Client: The target is a DUF4160 domain-containing protein from Bdellovibrionales: MPTILLLANMIKITINPNDKHRFPHVHVLHSDKSALVSLKDFSILENSGFSEKTLKKVLKVLREEQDLLLEAWSEYNG

The starting nanobody, numbered sequentially along its chain, is: QVQLVESGGGLVQAGGSLRLSCAASGSISSARQIGWYRQAPGKQRELVAAIFSRGTTDYADSVKGRFTLSRDNAKNTVYLQMNSLKPEDTAVYYCNVNSRGNYWGQGTQVTVSS

Folding the sequences together gives this model.
Amino acid sequence: MPTILLLANMIKITINPNDKHRFPHVHVLHSDKSALVSLKDFSILENSGFSEKTLKKVLKVLREEQDLLLEAWSEYNG
Amino acid sequence: QVQLVESGGGLVQAGGSLRLSCAASGSISSARQIGWYRQAPGKQRELVAAIFSRGTTDYADSVKGRFTLSRDNAKNTVYLQMNSLKPEDTAVYYCNVNSRGNYWGQGTQVTVSS
């Protein structure tokens, strides 16, 4: 999965190019932790291992960078 | 191709300040992410500070409140203001621009004496 942004503490924001039942979303990855976040409303669809505090910081970046992330999503899944 | 050249590193006493600069050979205004990484001997390279395309910044917890990333798009230059430096900040600091390509500078040494 291509990495679109790298946040502090080496948290990766990635897009999966082959998602068949697609809505715009990103994966949040660090080590064995993962989360799935909608780019439409920034709801957390899945969370394995991330604390609420960490995801709040991640969501702030995702909301502010939505246009970039939607553009990247379209490039991989459009 | 974008070439990146870091400058401003050096030797400084603990508690001191340095300002790193990263001059880009081309426009950085459309970059997805611009950042500063550091690598101390025997350690993995880590993200220190990043600025994203809409201007959001993110900092490693170890430097938050002490380091400030800024950019000057007209000069195609990115800065890292490092205040209240500690010996554990000793590392080679690298500039990175992630846009249509992923570009790295050669690095600049920062050494903080106790």
């Amino acid at each position: 999965m291509p990495t679109i942004l790298l946040l502090a503490n080496m948290i990766k924001i990635t897009i999966n190019p082959n998602d068949k039942h697609r809505f715009p979303h990103v994966h949040v990855l660090h080590s064995d932790k993962s989360a799935l976040v909608s780019l439409k409303d920034f709801s957390i669809l899945e969370n394995s291992g991330f604390s609420e505090k960490t995801l709040k910081k991640v969501l702030k970046v995702l909301r502010e960078e939505q246009d970039l992330l939607l553009e990247a999503w379209s490039e991989y899944n459009g | 191709q974008v070439q990146l050249v870091e400058s401003g590193g050096g030797l400084v006493q603990a508690g001191g300040s340095l300002r790193l600069s990263c001059a880009a050979s081309g426009s950085i205004s459309s970059a997805r992410q611009i950042g500063w990484y550091r690598q101390a001997p025997g350690k993995q390279r880590e993200l220190v500070a990043a600025i994203f395309s809409r201007g959001t910044t993110d900092y490693a917890d170890s430097v938050k409140g002490r380091f400030t990333l800024s950019r000057d798009n007209a000069k195609n230059t990115v800065y890292l203001q490092m205040n209240s430096l500690k010996p554990e900040d000793t590392a080679v600091y690298y500039c990175n621009v992630n846009s249509r390509g992923n570009y790295w500078g050669q690095g600049t040494q920062v050494t903080v004496s106790s």

What is the site like?

Consultant: The target offers a hydrophobic strand, Ile4 to Leu7, flanked by Thr3 and Ala8. Beside it, a helical surface mixes Val61 and Leu68 with acidic Glu64, Glu65, Asp67, Glu71 and Glu75. The nanobody reaches both through CDR1, CDR2 and nearby framework. Every structure and binding outcome here comes from computation, not measurement.

Client: The first candidate is Ala50Asp + Arg54Leu, in CDR2. How does it fare?

Consultant: A large predicted loss, with no reliable pose. Ala50 has no steady contact, but Arg54 forms a salt bridge with target Asp67. Removing that positive charge while adding a negative one probably suits this acidic surface poorly.

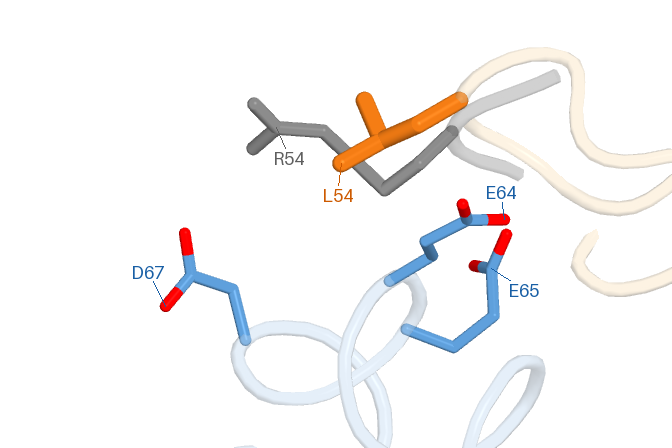
Arg54Leu near target Glu64, Glu65 and Asp67, with the old side chain gray, the new orange and the target's residues blue. Here and below, any dashes link polar atoms that lie close in one sampled model; the text goes by what most predictions agree on, which may be fewer bonds.

Client: What about Phe52Leu + Asn98His?

Consultant: Strongly disfavored by the calculation, which cannot place it confidently. Phe52 in CDR2 rests against target Leu5, Leu7, Val61 and Glu65, while Asn98 in CDR3 only grazes Ile4. Leucine may fill that space poorly, though neither substitution is isolated.

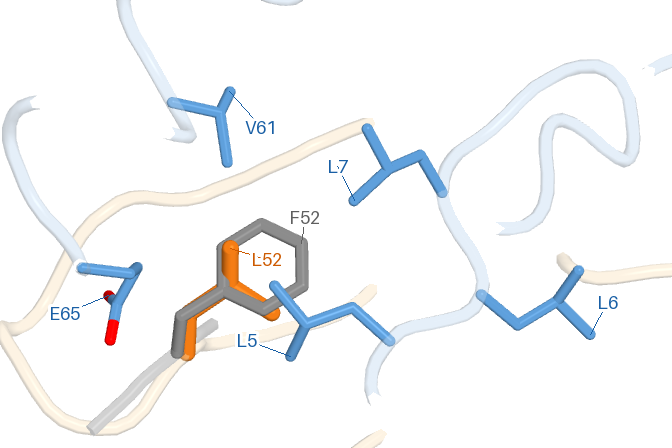
Phe52Leu with target Leu5, Leu6, Leu7, Val61 and Glu65.

Client: And Arg54Tyr + Thr56Arg + Tyr59Val, all in CDR2?

Consultant: Predicted binding is weaker, and the pose uncertain. Tyrosine cannot keep the salt bridge to target Asp67, and arginine may crowd the spot where Thr56 meets target Val61 and Glu64. Tyr59 has little contact to lose.

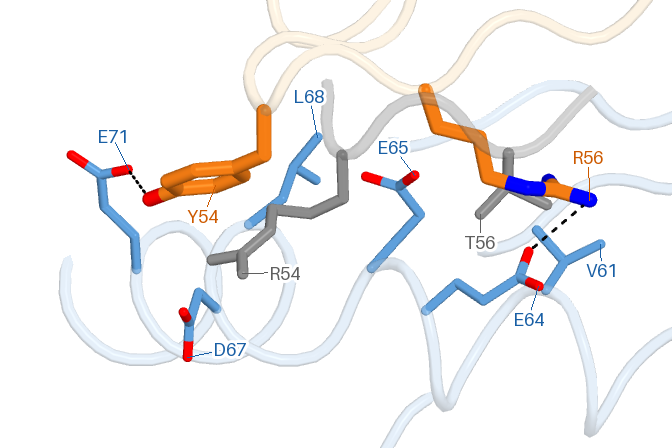
Arg54Tyr and Thr56Arg near target Val61, Glu64, Glu65 and Asp67.

Client: How does Arg32Tyr + Ile34Val + Asn98His do?

Consultant: A predicted gain, so this becomes the working design. In CDR1, Tyr32 gives up arginine's salt bridge to target Glu75 but lies against Ile4 as well as Leu68, a fitting place for an aromatic ring. His98 hydrogen-bonds to the target's Thr3 backbone and contacts Ile4. Position 34 stays off the interface. The credit belongs to the three together.

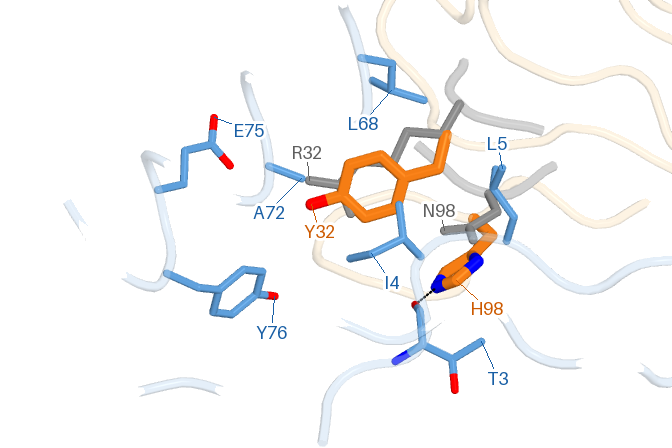
Arg32Tyr and Asn98His near target Thr3, Ile4, Leu68 and Glu75.

Client: On that working design, Asp58Tyr + Tyr59Val + Arg100Thr?

Consultant: The set is predicted to be very harmful and yields no dependable pose. It removes the side chains behind two polar links: Asp58 in CDR2 to the target's Ala8 backbone, and Arg100 in CDR3 to target Glu75. Either could matter.

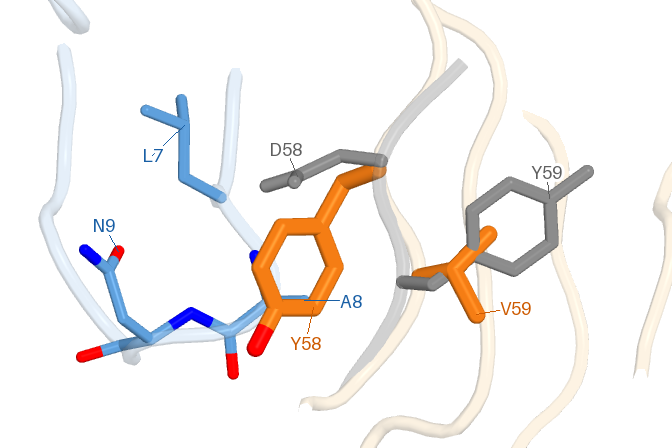
Asp58Tyr and Tyr59Val, laid onto the earlier design's pose, beside target Leu7, Ala8 and Asn9.

Client: What happens with Thr56Ser + His98Ile + Ser99Asp?

Consultant: A predicted loss. Ser56 keeps threonine's hydrogen bond to target Glu64 but not to Glu65. Ile98 lies along target Thr3 to Leu6 without histidine's backbone bond, and Asp99, like serine, makes no steady contact. Binder Asp58 also loses its bond to Ala8. The added packing apparently cannot repay those polar contacts.

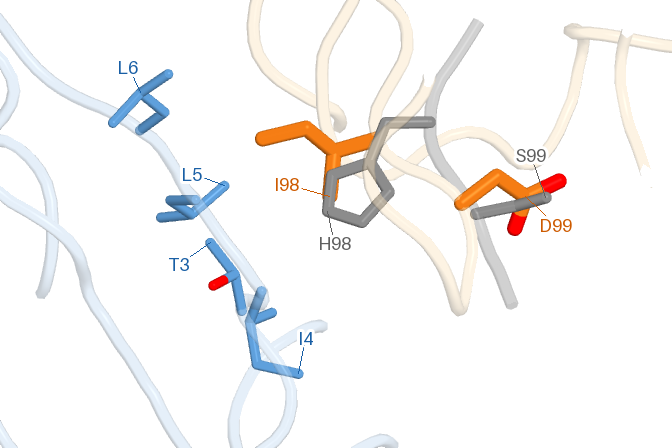
His98Ile and Ser99Asp with target Thr3, Ile4, Leu5 and Leu6.

Client: And Phe52Met alone?

Consultant: It is favored by the calculation and joins the working design. Met52 keeps target Leu5, Val61 and Glu65 but leaves Leu6 and Leu7. Meanwhile binder Gln33 reaches Leu5, and the Gly55 backbone bonds to Glu65. A flexible, unbranched side chain may let CDR2 settle better against the helix.

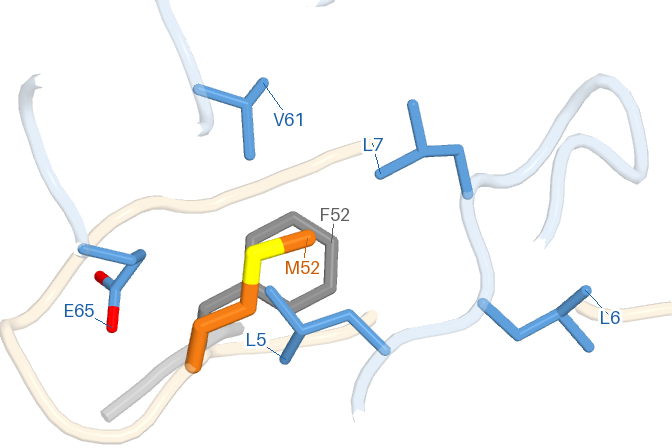
Phe52Met among target Leu5, Leu6, Leu7, Val61 and Glu65.

Client: What of Ser53Leu + Arg54Tyr + Gly55Lys?

Consultant: Predicted binding is much weaker, with no trustworthy pose. All three original residues bond to target Glu65 through their backbones, and Arg54 now pairs with Glu71. The substitutions remove that charge pairing and may distort the turn.

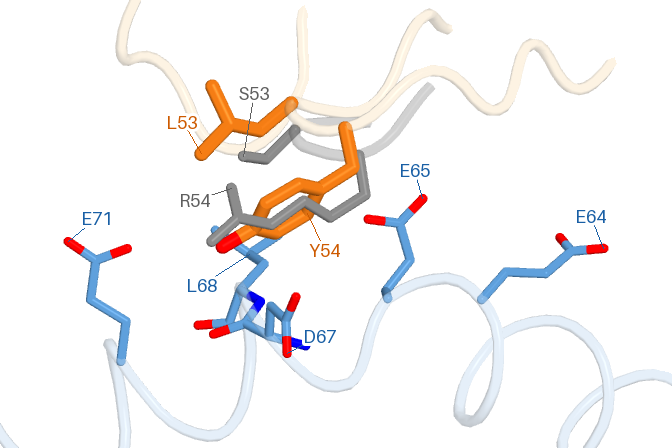
Ser53Leu and Arg54Tyr near target Glu65, Asp67, Leu68 and Glu71.

Client: How about His98Arg?

Consultant: A large predicted loss. Arginine contacts target Thr3 and Ile4 but lacks histidine's hydrogen bond to the Thr3 backbone. It can donate such bonds, so its length or geometry is probably the obstacle.

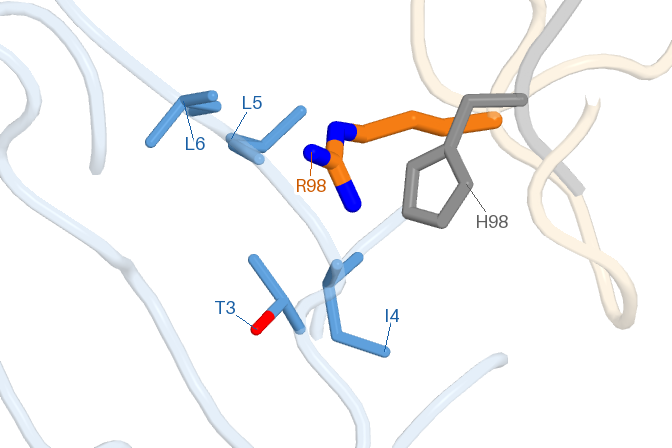
His98Arg beside target Thr3, Ile4, Leu5 and Leu6.

Client: And Met52Phe + Thr56Ser + His98Ile?

Consultant: The calculation strongly disfavors it. Phe52 regains target Leu7 and Ile98 spreads along the strand, but the bond to Thr3 goes. Ser56 holds only a bond to target Glu65, whereas threonine also engages Val61 and Glu64. Binder Gly55 and Asp58 lose their hydrogen bonds too.

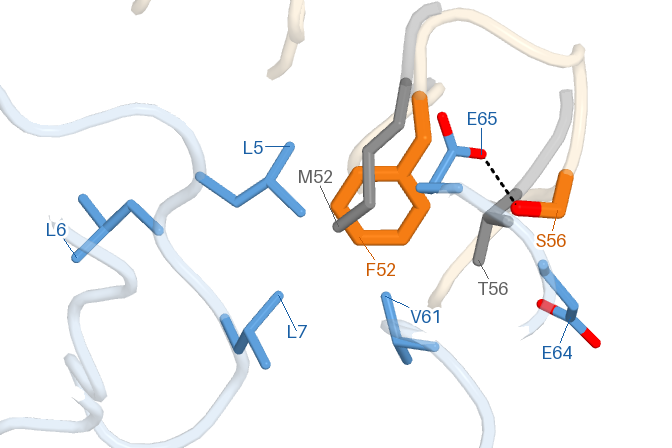
Met52Phe and Thr56Ser near target Leu5, Leu7, Val61, Glu64 and Glu65.

Client: What about just Met52Phe + Thr56Ser?

Consultant: Also a large predicted loss, so the pair does damage even with His98 retained. Phe52 again reaches target Leu7, while Ser56 loses the Val61 contact and the Glu64 hydrogen bond. Threonine's methyl may provide packing and orient its hydroxyl, but the return to phenylalanine probably contributes too.

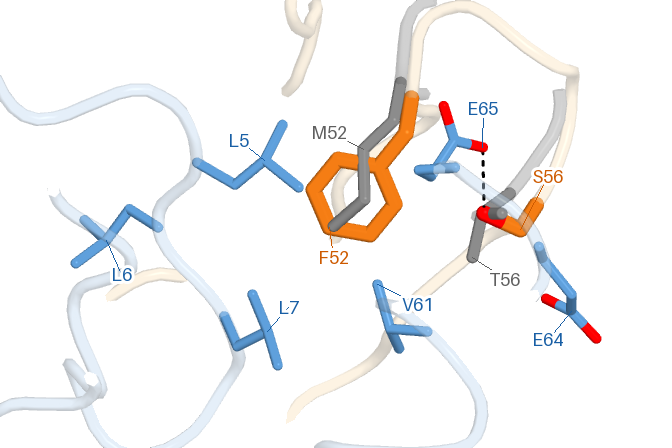
Met52Phe and Thr56Ser with target Leu5, Leu6, Leu7, Val61, Glu64 and Glu65.

Client: How does Gly55Ala + Asp58Asn compare?

Consultant: It is predicted to be very harmful, leaving the pose unresolved. Gly55 bonds to target Glu65, and Asp58 to the Ala8 backbone. An added methyl could strain the turn, or an amide could accept the hydrogen bond less well than a carboxylate.

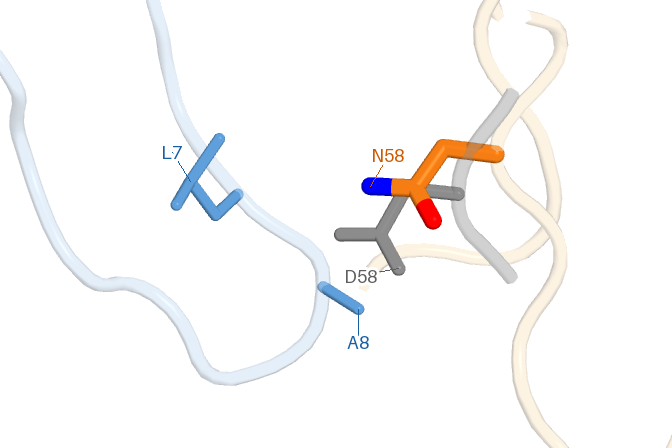
Asp58Asn beside target Leu7 and Ala8.

Client: And Asp58Trp by itself?

Consultant: Predicted binding is far weaker, with no convincing pose. Tryptophan cannot mimic aspartate's bond to the target's Ala8 backbone. With the tyrosine and asparagine candidates, this suggests a need for a small, strong hydrogen-bond acceptor.

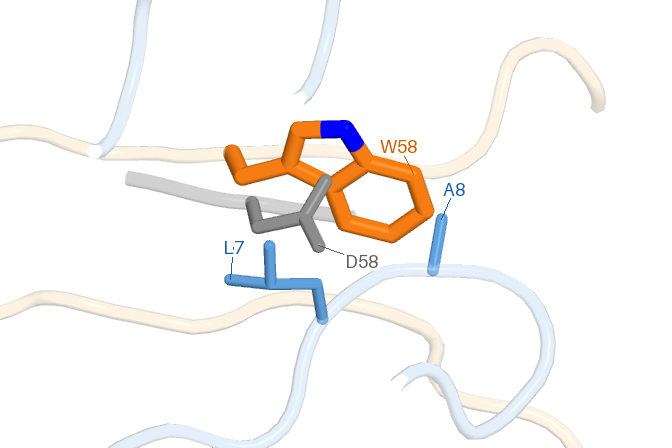
Asp58Trp beside target Leu7 and Ala8.

Client: What does Gly55Ile do?

Consultant: It brings a large predicted loss, and no pose can be trusted. Gly55 meets target Glu65 through its backbone. Glycine may allow a bend or close approach that side chains hinder, which also fits the alanine and lysine candidates.

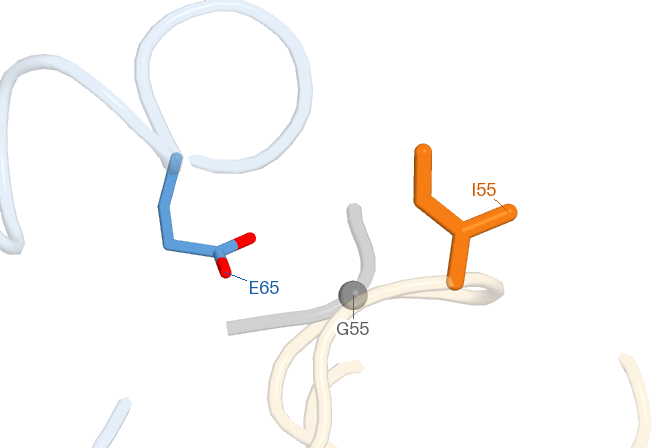
Gly55Ile near target Glu65.

Client: And His98Leu?

Consultant: Heavily disfavored by the calculation. Leucine contacts target Thr3, Leu5 and Leu6, and binder Tyr37 and Trp104 gain contacts. However, the bond to Thr3 disappears, as does binder Gly55's bond to Glu65. More contacts need not mean a better fit.

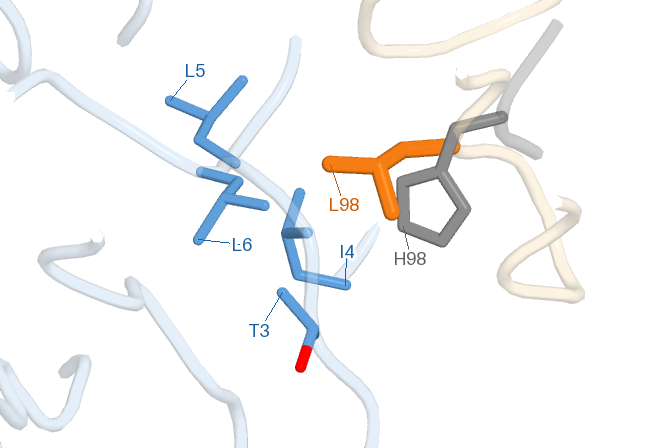
His98Leu against target Thr3, Ile4, Leu5 and Leu6.

Client: What about Ser30Arg + Asn102Asp?

Consultant: The pair is predicted to be helpful and enters the working design. Neither position 30 in CDR1 nor 102 in CDR3 steadily touches the target, before or after, so the contacts do not explain it.

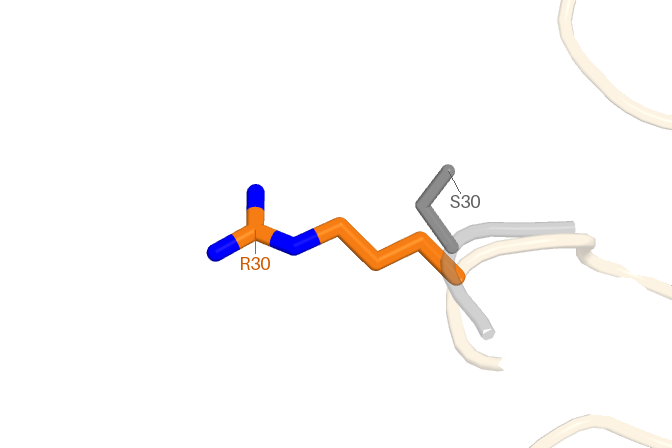
Ser30Arg, with no target residue close enough to be drawn.

Client: And Arg100Lys?

Consultant: Predicted binding is about the same, so the working design keeps arginine. Arg100 now rests on target Tyr76; lysine does too, and also touches Glu75. Either long, positive side chain seems adequate.

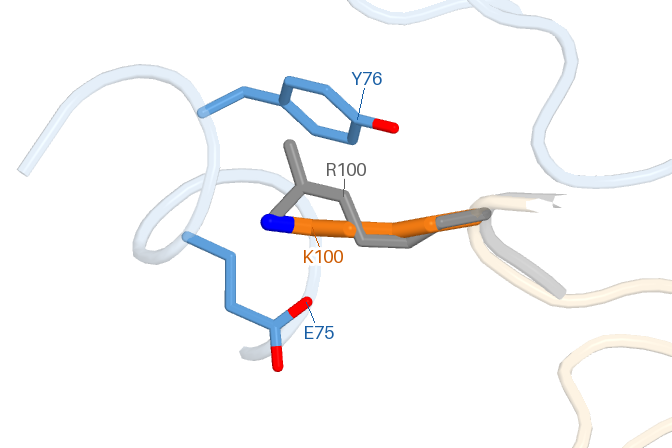
Arg100Lys beside target Glu75 and Tyr76.

Client: How about Tyr59Phe + His98Phe + Arg100Lys?

Consultant: A large predicted loss. Phe98 contacts target Thr3 and Leu6 but cannot make histidine's hydrogen bond. Phe59 loses a marginal contact with target Ala8, and Lys100 only brushes Tyr76. Since lysine alone is predicted to be harmless, position 98 is the likeliest cause.

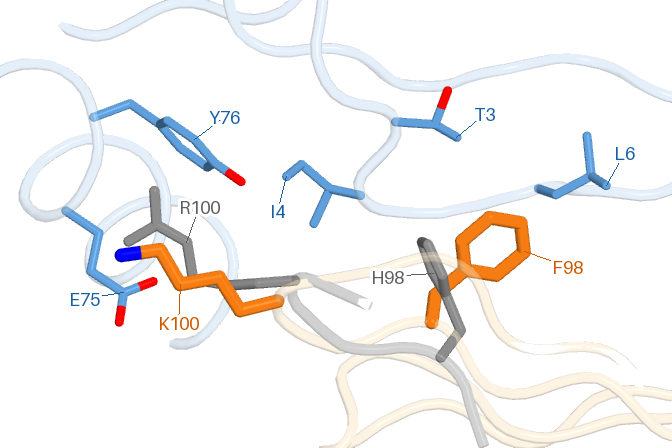
His98Phe and Arg100Lys with target Thr3, Ile4, Leu6, Glu75 and Tyr76.

Client: And Tyr32Trp + Arg54Lys?

Consultant: Predicted binding is weaker. Trp32 keeps target Ile4 and Leu68 but trades Ala72 for Tyr76. Lys54 retains its backbone bond to target Glu65 yet misses the Glu71 salt bridge, and binder Gly55 loses its bond. Arginine's reach may matter, though the larger ring could share the blame.

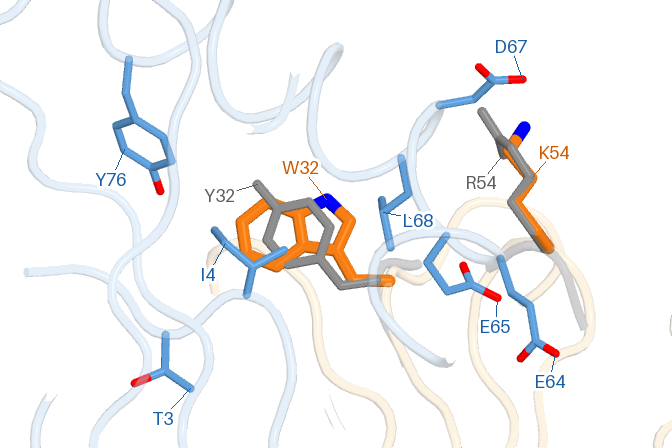
Tyr32Trp and Arg54Lys near target Ile4, Glu65, Asp67, Leu68 and Tyr76.

Client: Which design is best overall?

Consultant: The one carrying Ser30Arg + Arg32Tyr + Ile34Val + Phe52Met + Asn98His + Asn102Asp. Its predicted binding is much stronger than the start's, with a confidently modelled interface: QVQLVESGGGLVQAGGSLRLSCAASGSISRAYQVGWYRQAPGKQRELVAAIMSRGTTDYADSVKGRFTLSRDNAKNTVYLQMNSLKPEDTAVYYCNVHSRGDYWGQGTQVTVSS

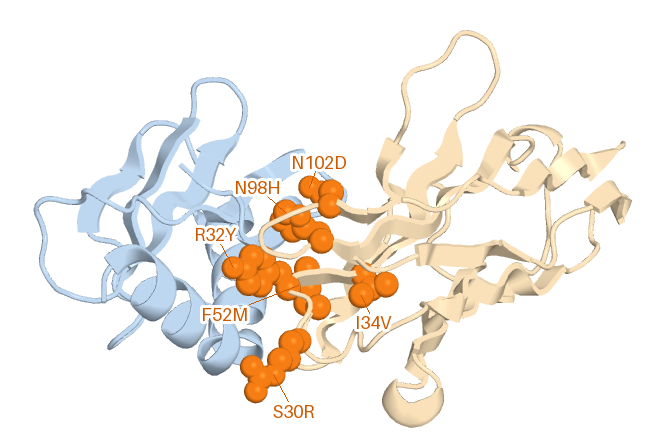
The whole final complex, target pale blue and binder pale orange, with side chains that differ from the start as orange spheres.

Client: So what does this target want from a binder?

Consultant: The predictions favor hydrogen bonds to its strand and flanking backbone: His98 to target Thr3, Gln33 to Leu6 and Asp58 to Ala8. They also favor hydrophobic packing, with Tyr32 on target Ile4, Leu68 and Ala72, framework Leu47 on Leu6 and Ala8, and flexible Met52 between Leu5 and Val61.

At the helix, they favor the binder's Ser53 to Thr56 turn gathering its backbone around target Glu65. That turn has arginine at 54 to reach Glu71, glycine at 55, and threonine at 56 to bond with Glu64 and Glu65. Binder position 100 accepts arginine or lysine.

The predictions argue against bulk at binder positions 55 and 58, and against replacing His98 with arginine or a hydrophobic side chain. Changes to Arg54 and Thr56 also look risky, though they appear only in combinations. Above all, avoid trading these well-placed hydrogen bonds for extra packing.